Q: Which surface of the target does the binder cover?

A: The target is a HIT family protein from Burkholderiales. The binder, a helical minibinder of 91 residues, covers a patch made mostly of loops, with some helix and strand, where charged and hydrophobic side chains mix.

Q: Here is the target sequence: MGQLDTSRQASCELCVTEGGQPVVRTLKLRVIRVLDADHPGFYRVIWNDHAAEFTDLPTADRVHLMEVVAKVESLVREHLQPTKVNLASLGNVVPHLHWHVIARYADDKHFPQPIWGTAQRDGANPAQAVSDALPDLDRAIAEAVAHLRT

And here is the starting design: GINFAEFYSRLTEEQREAYEYLLRYGNRGPDAFYDYVKEKGVSVSSLERFYDLLLDYVKYLEENGYPKDEFYKQKLQMLDYIKYAIERLKR

In silico complex, binder last:
Amino acid sequence: MGQLDTSRQASCELCVTEGGQPVVRTLKLRVIRVLDADHPGFYRVIWNDHAAEFTDLPTADRVHLMEVVAKVESLVREHLQPTKVNLASLGNVVPHLHWHVIARYADDKHFPQPIWGTAQRDGANPAQAVSDALPDLDRAIAEAVAHLRT
Amino acid sequence: GINFAEFYSRLTEEQREAYEYLLRYGNRGPDAFYDYVKEKGVSVSSLERFYDLLLDYVKYLEENGYPKDEFYKQKLQMLDYIKYAIERLKR
């Protein structure tokens, strides 16, 4: 690894891996789907270069990132019709800028807790219809995000 | 335990490719991972070292109070798949 590769840090999982099942990659960011059996409609919007905090980005990049997050949420709502969508950045485990977009259902394993909180039930085995919708949702996200690039 | 940087730096390129496979295609199940490692010719000893390193990283997460979130759960699934592949290769 070259000492001058400031866009990637070997210590950071999101610099050195895709971070999940790829959906779309643009010059500045990528969207992946998290493979979580309890929460199948779970995406991350990941900044490609290593940035620790949202305010490390120039204003235009912040706006672009949030346009992508909003588009992903909109498509999740359209395709999966969840009870609620959770949006969160966090980053304590992997301190590389990413936003979670998570479809939530009133009967999911954790509702009304965050998915990182205490389980509220044994897991309702998310509806097969949710899993069946994911390929089309992934494609819709990929198309929409590719058209937001500049 | 070892942190992510120590874990990842100690993997061979072959083991890093297997790690990336599991990130991308873990939903295909443990049989698909076994087919992947068999096609690539990954040895039992290579998989055993991969398993031990990943386990040390998981222990680091537990020892340092990190949440048992989707990152953590995914690493546990990877451990299961690696162990399954080792067992099948030894038959």

What kind of evidence do we have?

A: Every structure, and every gain, loss or tie, is estimated by computation rather than measured. Each round is compared with the baseline, the best design up to that point.

Q: Round 1 is Y19F. What does that tyrosine do?

A: From the binder's second helix, it hydrogen-bonds to target E13 and rests against E13 and T17. The change is predicted to leave binding about the same, so the baseline stands. F19 touches only T17, and binder Y8 and E20 lose some packing. The hydrogen bond appears dispensable.

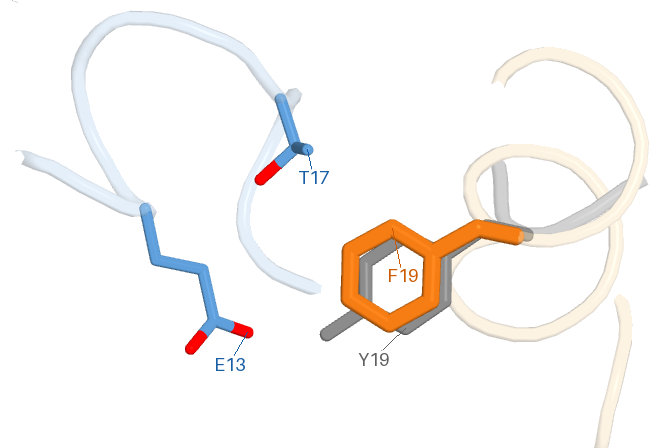
Y19F beside target E13 and T17, with the old side chain in gray, the new one in orange and target residues in blue. Dashes in these pictures mark polar contacts in a single prediction; some don't hold up in repeat predictions, and the text doesn't count them.

Q: What about Y8E/R24N in round 2?

A: Y8, in the first helix, lies against target V16 and T17. R24, in the second, forms a salt bridge with target E18 and touches P22. The variant is far inferior by the score and is dropped. It has no reliable placement on the target. A charge beside hydrophobic V16 may be costly, but the two changes cannot be separated.

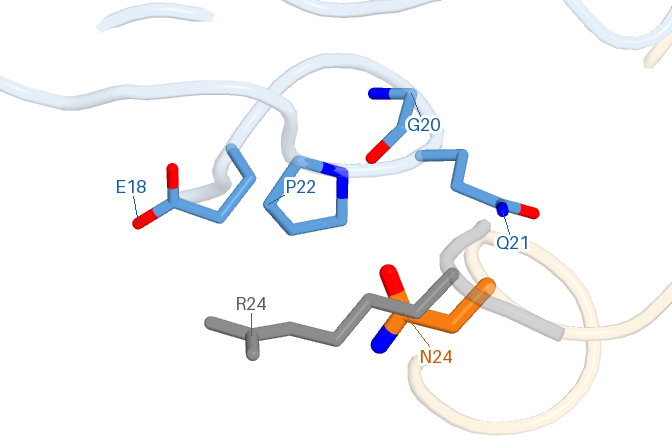
R24N with target E18, G20, Q21 and P22.

Q: Round 3 makes K75V. Where does that lysine sit?

A: In the fifth helix, forming a salt bridge with target E13. Valine is predicted to diminish binding greatly, so lysine stays. The modelled complex becomes uncertain, plausibly because a short, uncharged side chain cannot pair with the glutamate.

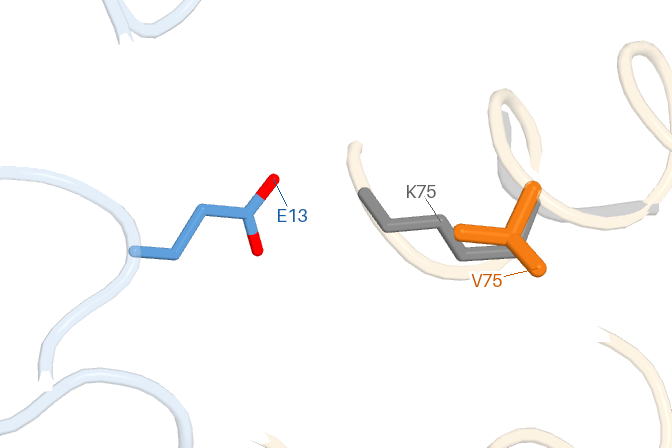
K75V laid onto the earlier design's pose, near target E13.

Q: How does Y66M fare in round 4?

A: Y66 is a binder loop residue leaning on target V93. The variant is expected to be a weaker binder and is set aside. Its contacts are unresolved, though flexible methionine may substitute poorly for a flat ring.

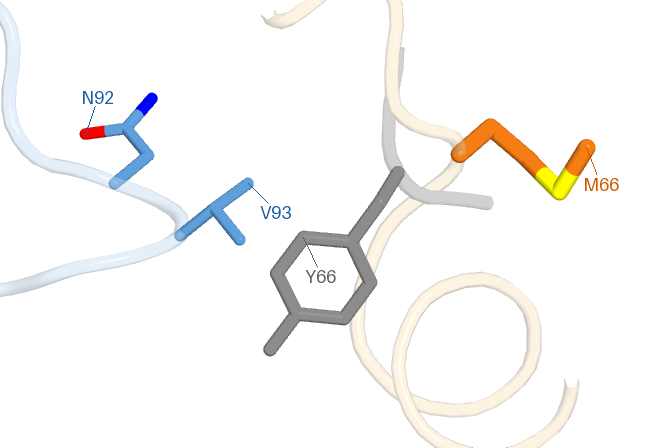
Y66M with target N92 and V93.

Q: Round 5 combines Y8F/E70K. What is at stake?

A: Y8 covers target V16 and T17. E70, in a binder loop, forms a salt bridge with target R44, hydrogen-bonds to H100 and W116, and lies against V34, F42 and R44. This pair is inferior by the score and is not kept. No dependable arrangement emerges. Lysine could repel R44, although losing the tyrosine hydroxyl may also matter.

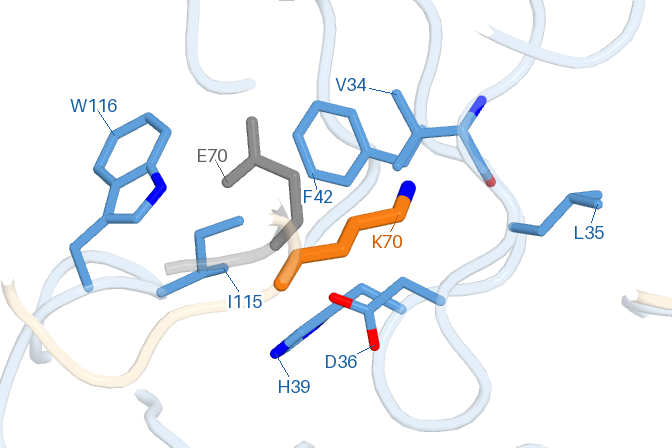
E70K laid onto the earlier pose, among target V34, D36, F42 and W116.

Q: And L23R/F71I in round 6?

A: L23, in the second helix, touches target T17, while loop residue F71 rests on target R44 and V94. Together the changes are predicted to diminish binding sharply, and the baseline holds. With the docking unclear, either the added charge or the branched isoleucine could be responsible.

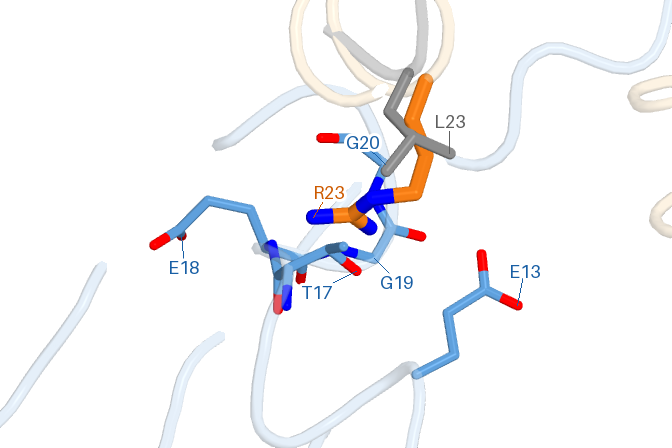
L23R laid onto the earlier pose, near target E13 and T17 through G20.

Q: Round 7 is R49H. Does that arginine reach the target?

A: It sits in the fourth helix and makes no consistent contact. The score is essentially level, and R49 stays. Histidine makes no lasting contact either. Binder E20 loses its contacts with target E18, and binder N27 its hydrogen bond to target Q21, suggesting that these contribute little.

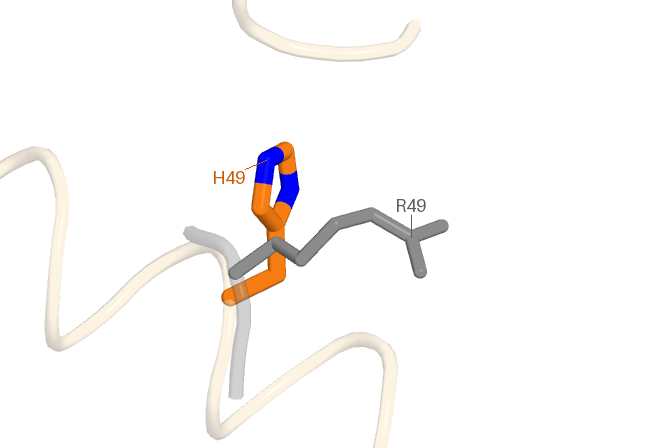
R49H, with no target residue close enough to draw.

Q: What happens with N27G/E70R in round 8?

A: N27, in the second helix, hydrogen-bonds to target Q21 and touches L35, and E70 pairs with target R44. A weaker binder is expected, so neither change is adopted. The placement is doubtful. Glycine may loosen the helix and arginine may repel R44, but neither is tested alone.

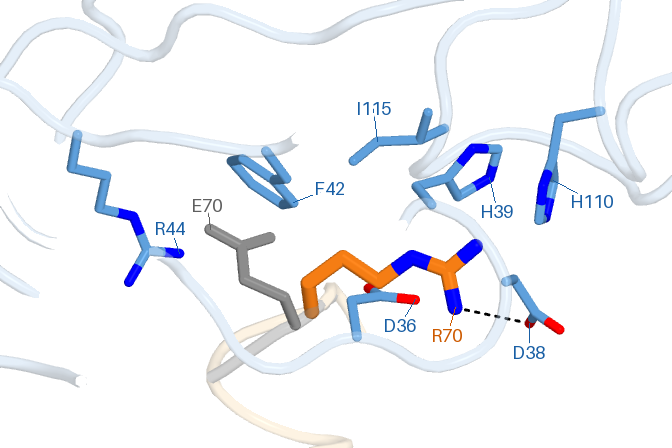
E70R among target D36, D38, F42 and R44.

Q: Round 9 makes F71S. What comes of that?

A: It removes the ring that lies against target R44 and V94. The change is predicted to boost binding, and this design becomes the baseline. Serine has no persistent partner on the target, so its contacts do not explain the gain. Perhaps a small polar residue lets the loop settle more comfortably.

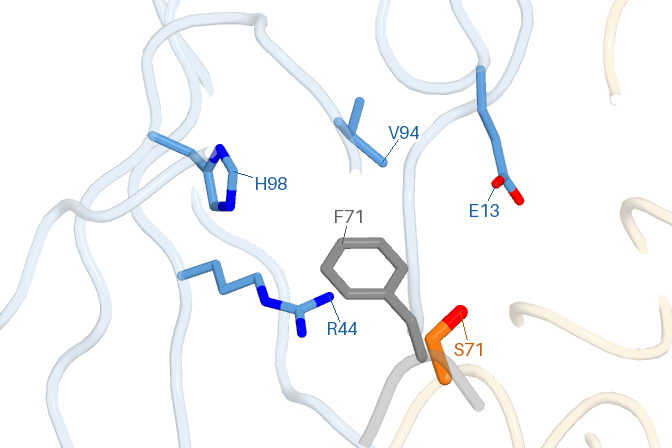
F71S with target E13, R44, V94 and H98.

Q: How does Y8T/N27L compare in round 10?

A: In this baseline Y8 still covers target V16 and T17, and N27 touches target L35. The variant is expected to be a much weaker binder and is discarded. Its position cannot be trusted. Threonine may be too short to replace the ring, while the leucine's share is unknown.

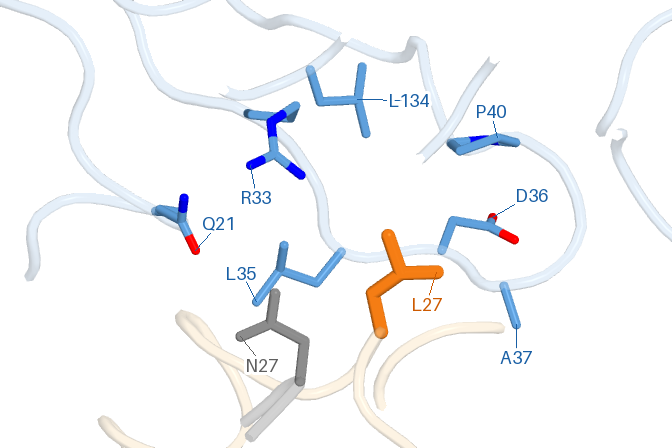
N27L near target Q21, R33, L35 and D36.

Q: Round 11 is R24K. What does the arginine touch at this point?

A: Just target P22. Predicted binding hardly moves, so the baseline keeps arginine. Lysine touches the same proline, which suggests that the contact needs nothing specific to arginine.

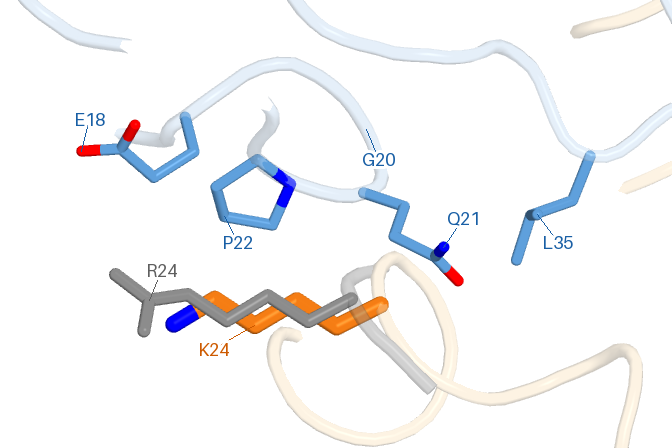
R24K beside target E18, Q21 and P22.

Q: And the opposite swap, K75R, in round 12?

A: K75 still pairs with target E13. Arginine is inferior by the score and is not retained. It preserves that salt bridge, but binder E70 loses its packing against target D36, and binder K73 its salt bridge to D36. Charge alone seems insufficient, and the bulkier group may disturb its neighbours.

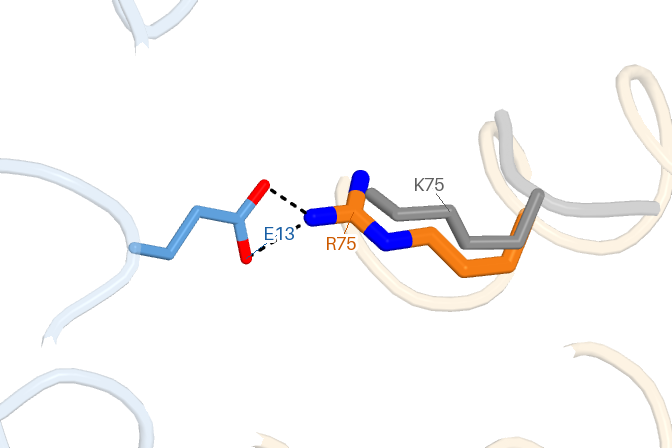
K75R with target E13.

Q: What does Y8S do in round 13?

A: It takes the ring away from target V16 and T17, with nothing else altered. That is predicted to diminish binding severely, so tyrosine remains. No convincing complex forms in the prediction. The ring's packing probably anchors the first helix, which also fits the large losses in the pairs containing Y8E and Y8T.

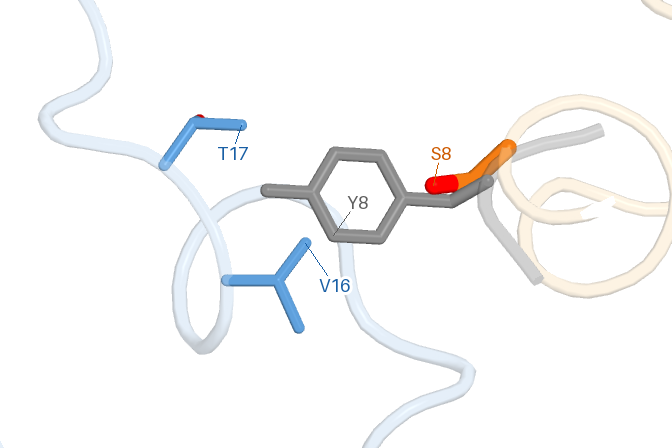
Y8S beside target V16 and T17.

Q: Round 14 brings K68S/K73R. Where are those lysines?

A: K68 lies in a loop with no regular target contact, and K73, in the fifth helix, forms salt bridges with target D36 and D38. The pair is superior by the score and becomes the baseline. R73 keeps both bridges and adds packing against target I115 and W116, while S68 shows no steady contact here.

The binder also shifts. Its L23 meets target G20 and makes a backbone hydrogen bond with Q21, and its Y57 hydrogen-bonds to target E13. Binder Y19, E20 and Y66 lose contacts with target T17, E18 and V93, respectively. Arginine's broad, charged end may suit acids flanked by hydrophobic residues, but the credit belongs to the pair.

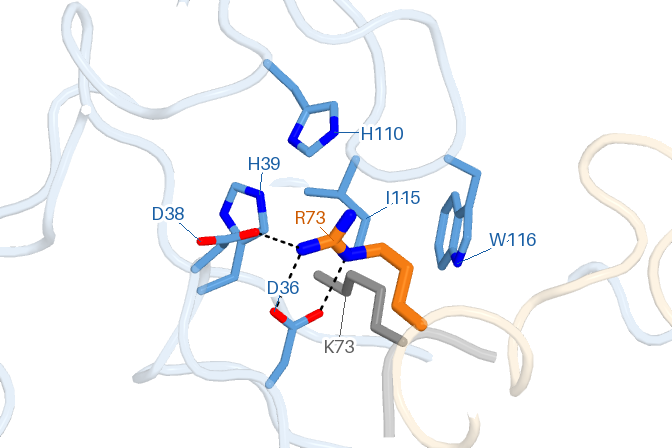
K73R, with the old binder laid onto the new pose, near target D36, D38, I115 and W116.

Q: What about S68K/S71V in round 15?

A: S68 has no firm partner, and S71 only grazes target E13, R44 and V94. The result is expected to be a weaker binder, so both serines stay. K68 brushes target W116 and V71 rests on V93. Some contacts appear, including a salt bridge from binder E70 to target R44, but binder L23, Y57 and L61 lose theirs with target G20, E13 and V93. Larger loop residues may push the binder out of its preferred seat.

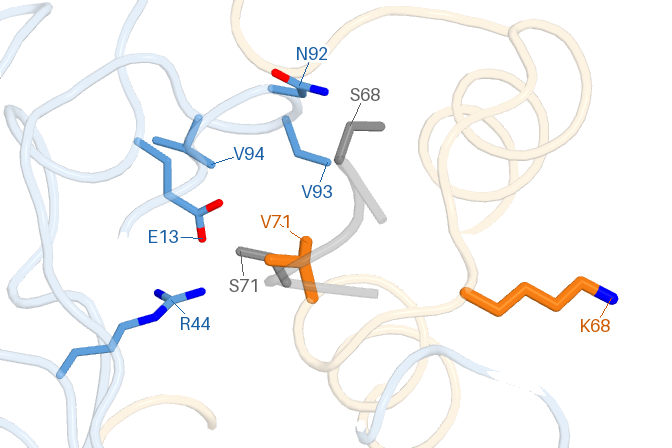
S68K/S71V with target E13, R44, V93 and V94.

Q: Round 16 is F4D/E70H. What do those residues contact?

A: F4, in the first helix, nestles against target C12, E13 and V16. E70 now hydrogen-bonds to target H98 and the G91 backbone, uses its own backbone to bond to R44, and lies against H98 and H100. By the score the variant is far inferior, and it is rejected. Its binding geometry is uncertain. Aspartate would replace hydrophobic packing with a like charge beside E13, a plausible penalty, though histidine may contribute too.

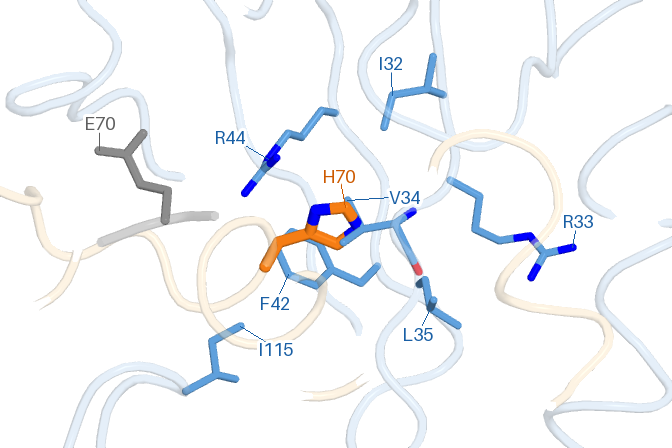
E70H laid onto the earlier pose, near target V34, F42, R44 and I115.

Q: How does E20I/R24E do in round 17?

A: Both sit in the second helix, E20 against target T17 and R24 against target P22. The pair is predicted to boost binding and is carried forward. I20 and E24 keep those same partners, and binder Y8 loses its contact with T17, so the contacts offer no clear explanation. Isoleucine may suit the threonine's methyl group while removing a negative charge near target E18, but its effect is not isolated.

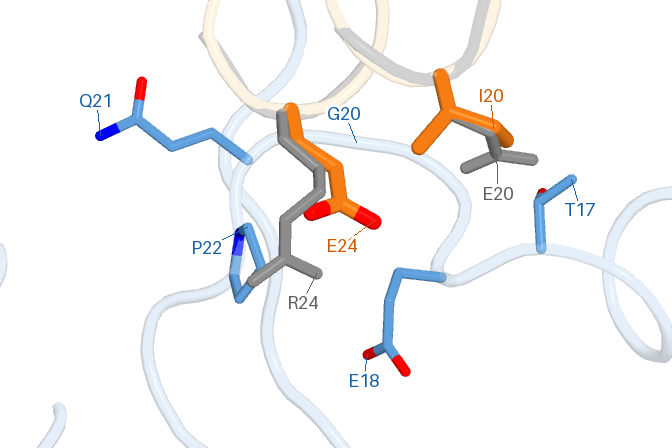
E20I/R24E with target T17, E18, Q21 and P22.

Q: Which design is best overall?

A: The one from round 17, carrying E20I/R24E/K68S/F71S/K73R. It is far superior to the start by the score, and its interface is predicted with confidence. Its sequence is: GINFAEFYSRLTEEQREAYIYLLEYGNRGPDAFYDYVKEKGVSVSSLERFYDLLLDYVKYLEENGYPSDESYRQKLQMLDYIKYAIERLKR

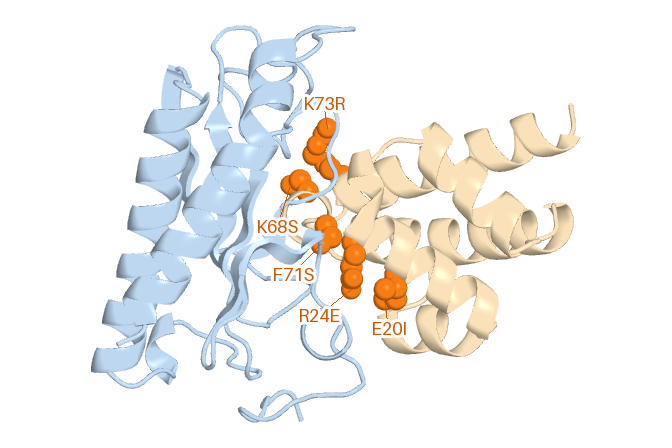
The whole final complex, with the target in pale blue, the binder in pale orange and side chains that differ from the start as orange spheres.

Q: So what does this target want from a binder?

A: The predictions favor aromatic packing around target V16, from binder Y8 and probably F4, which is changed only in a pair. They favor positive charges facing the target's acids: lysine rather than arginine or valine at binder position 75 for E13, and arginine at 73 for D36 and D38, adopted together with serine at 68. In the final model that serine touches target W116 and hydrogen-bonds to its backbone.

Binder I20, L23, E24 and N27 line the target from T17 to P22 and reach L35, with hydrophobic side chains facing T17. Binder Q74, Q77 and Y81 add contacts around target V34, L35 and A37, though no round tests them. In the binder's loop, the predictions favor small serine at 71 and keeping glutamate at 70.

They argue against small polar residues at 8, methionine at 66 and bulk at 71. On the less direct evidence of paired changes, they also discourage acids at 4 or 8, arginine at 23, glycine or leucine at 27, and lysine, arginine or histidine at 70.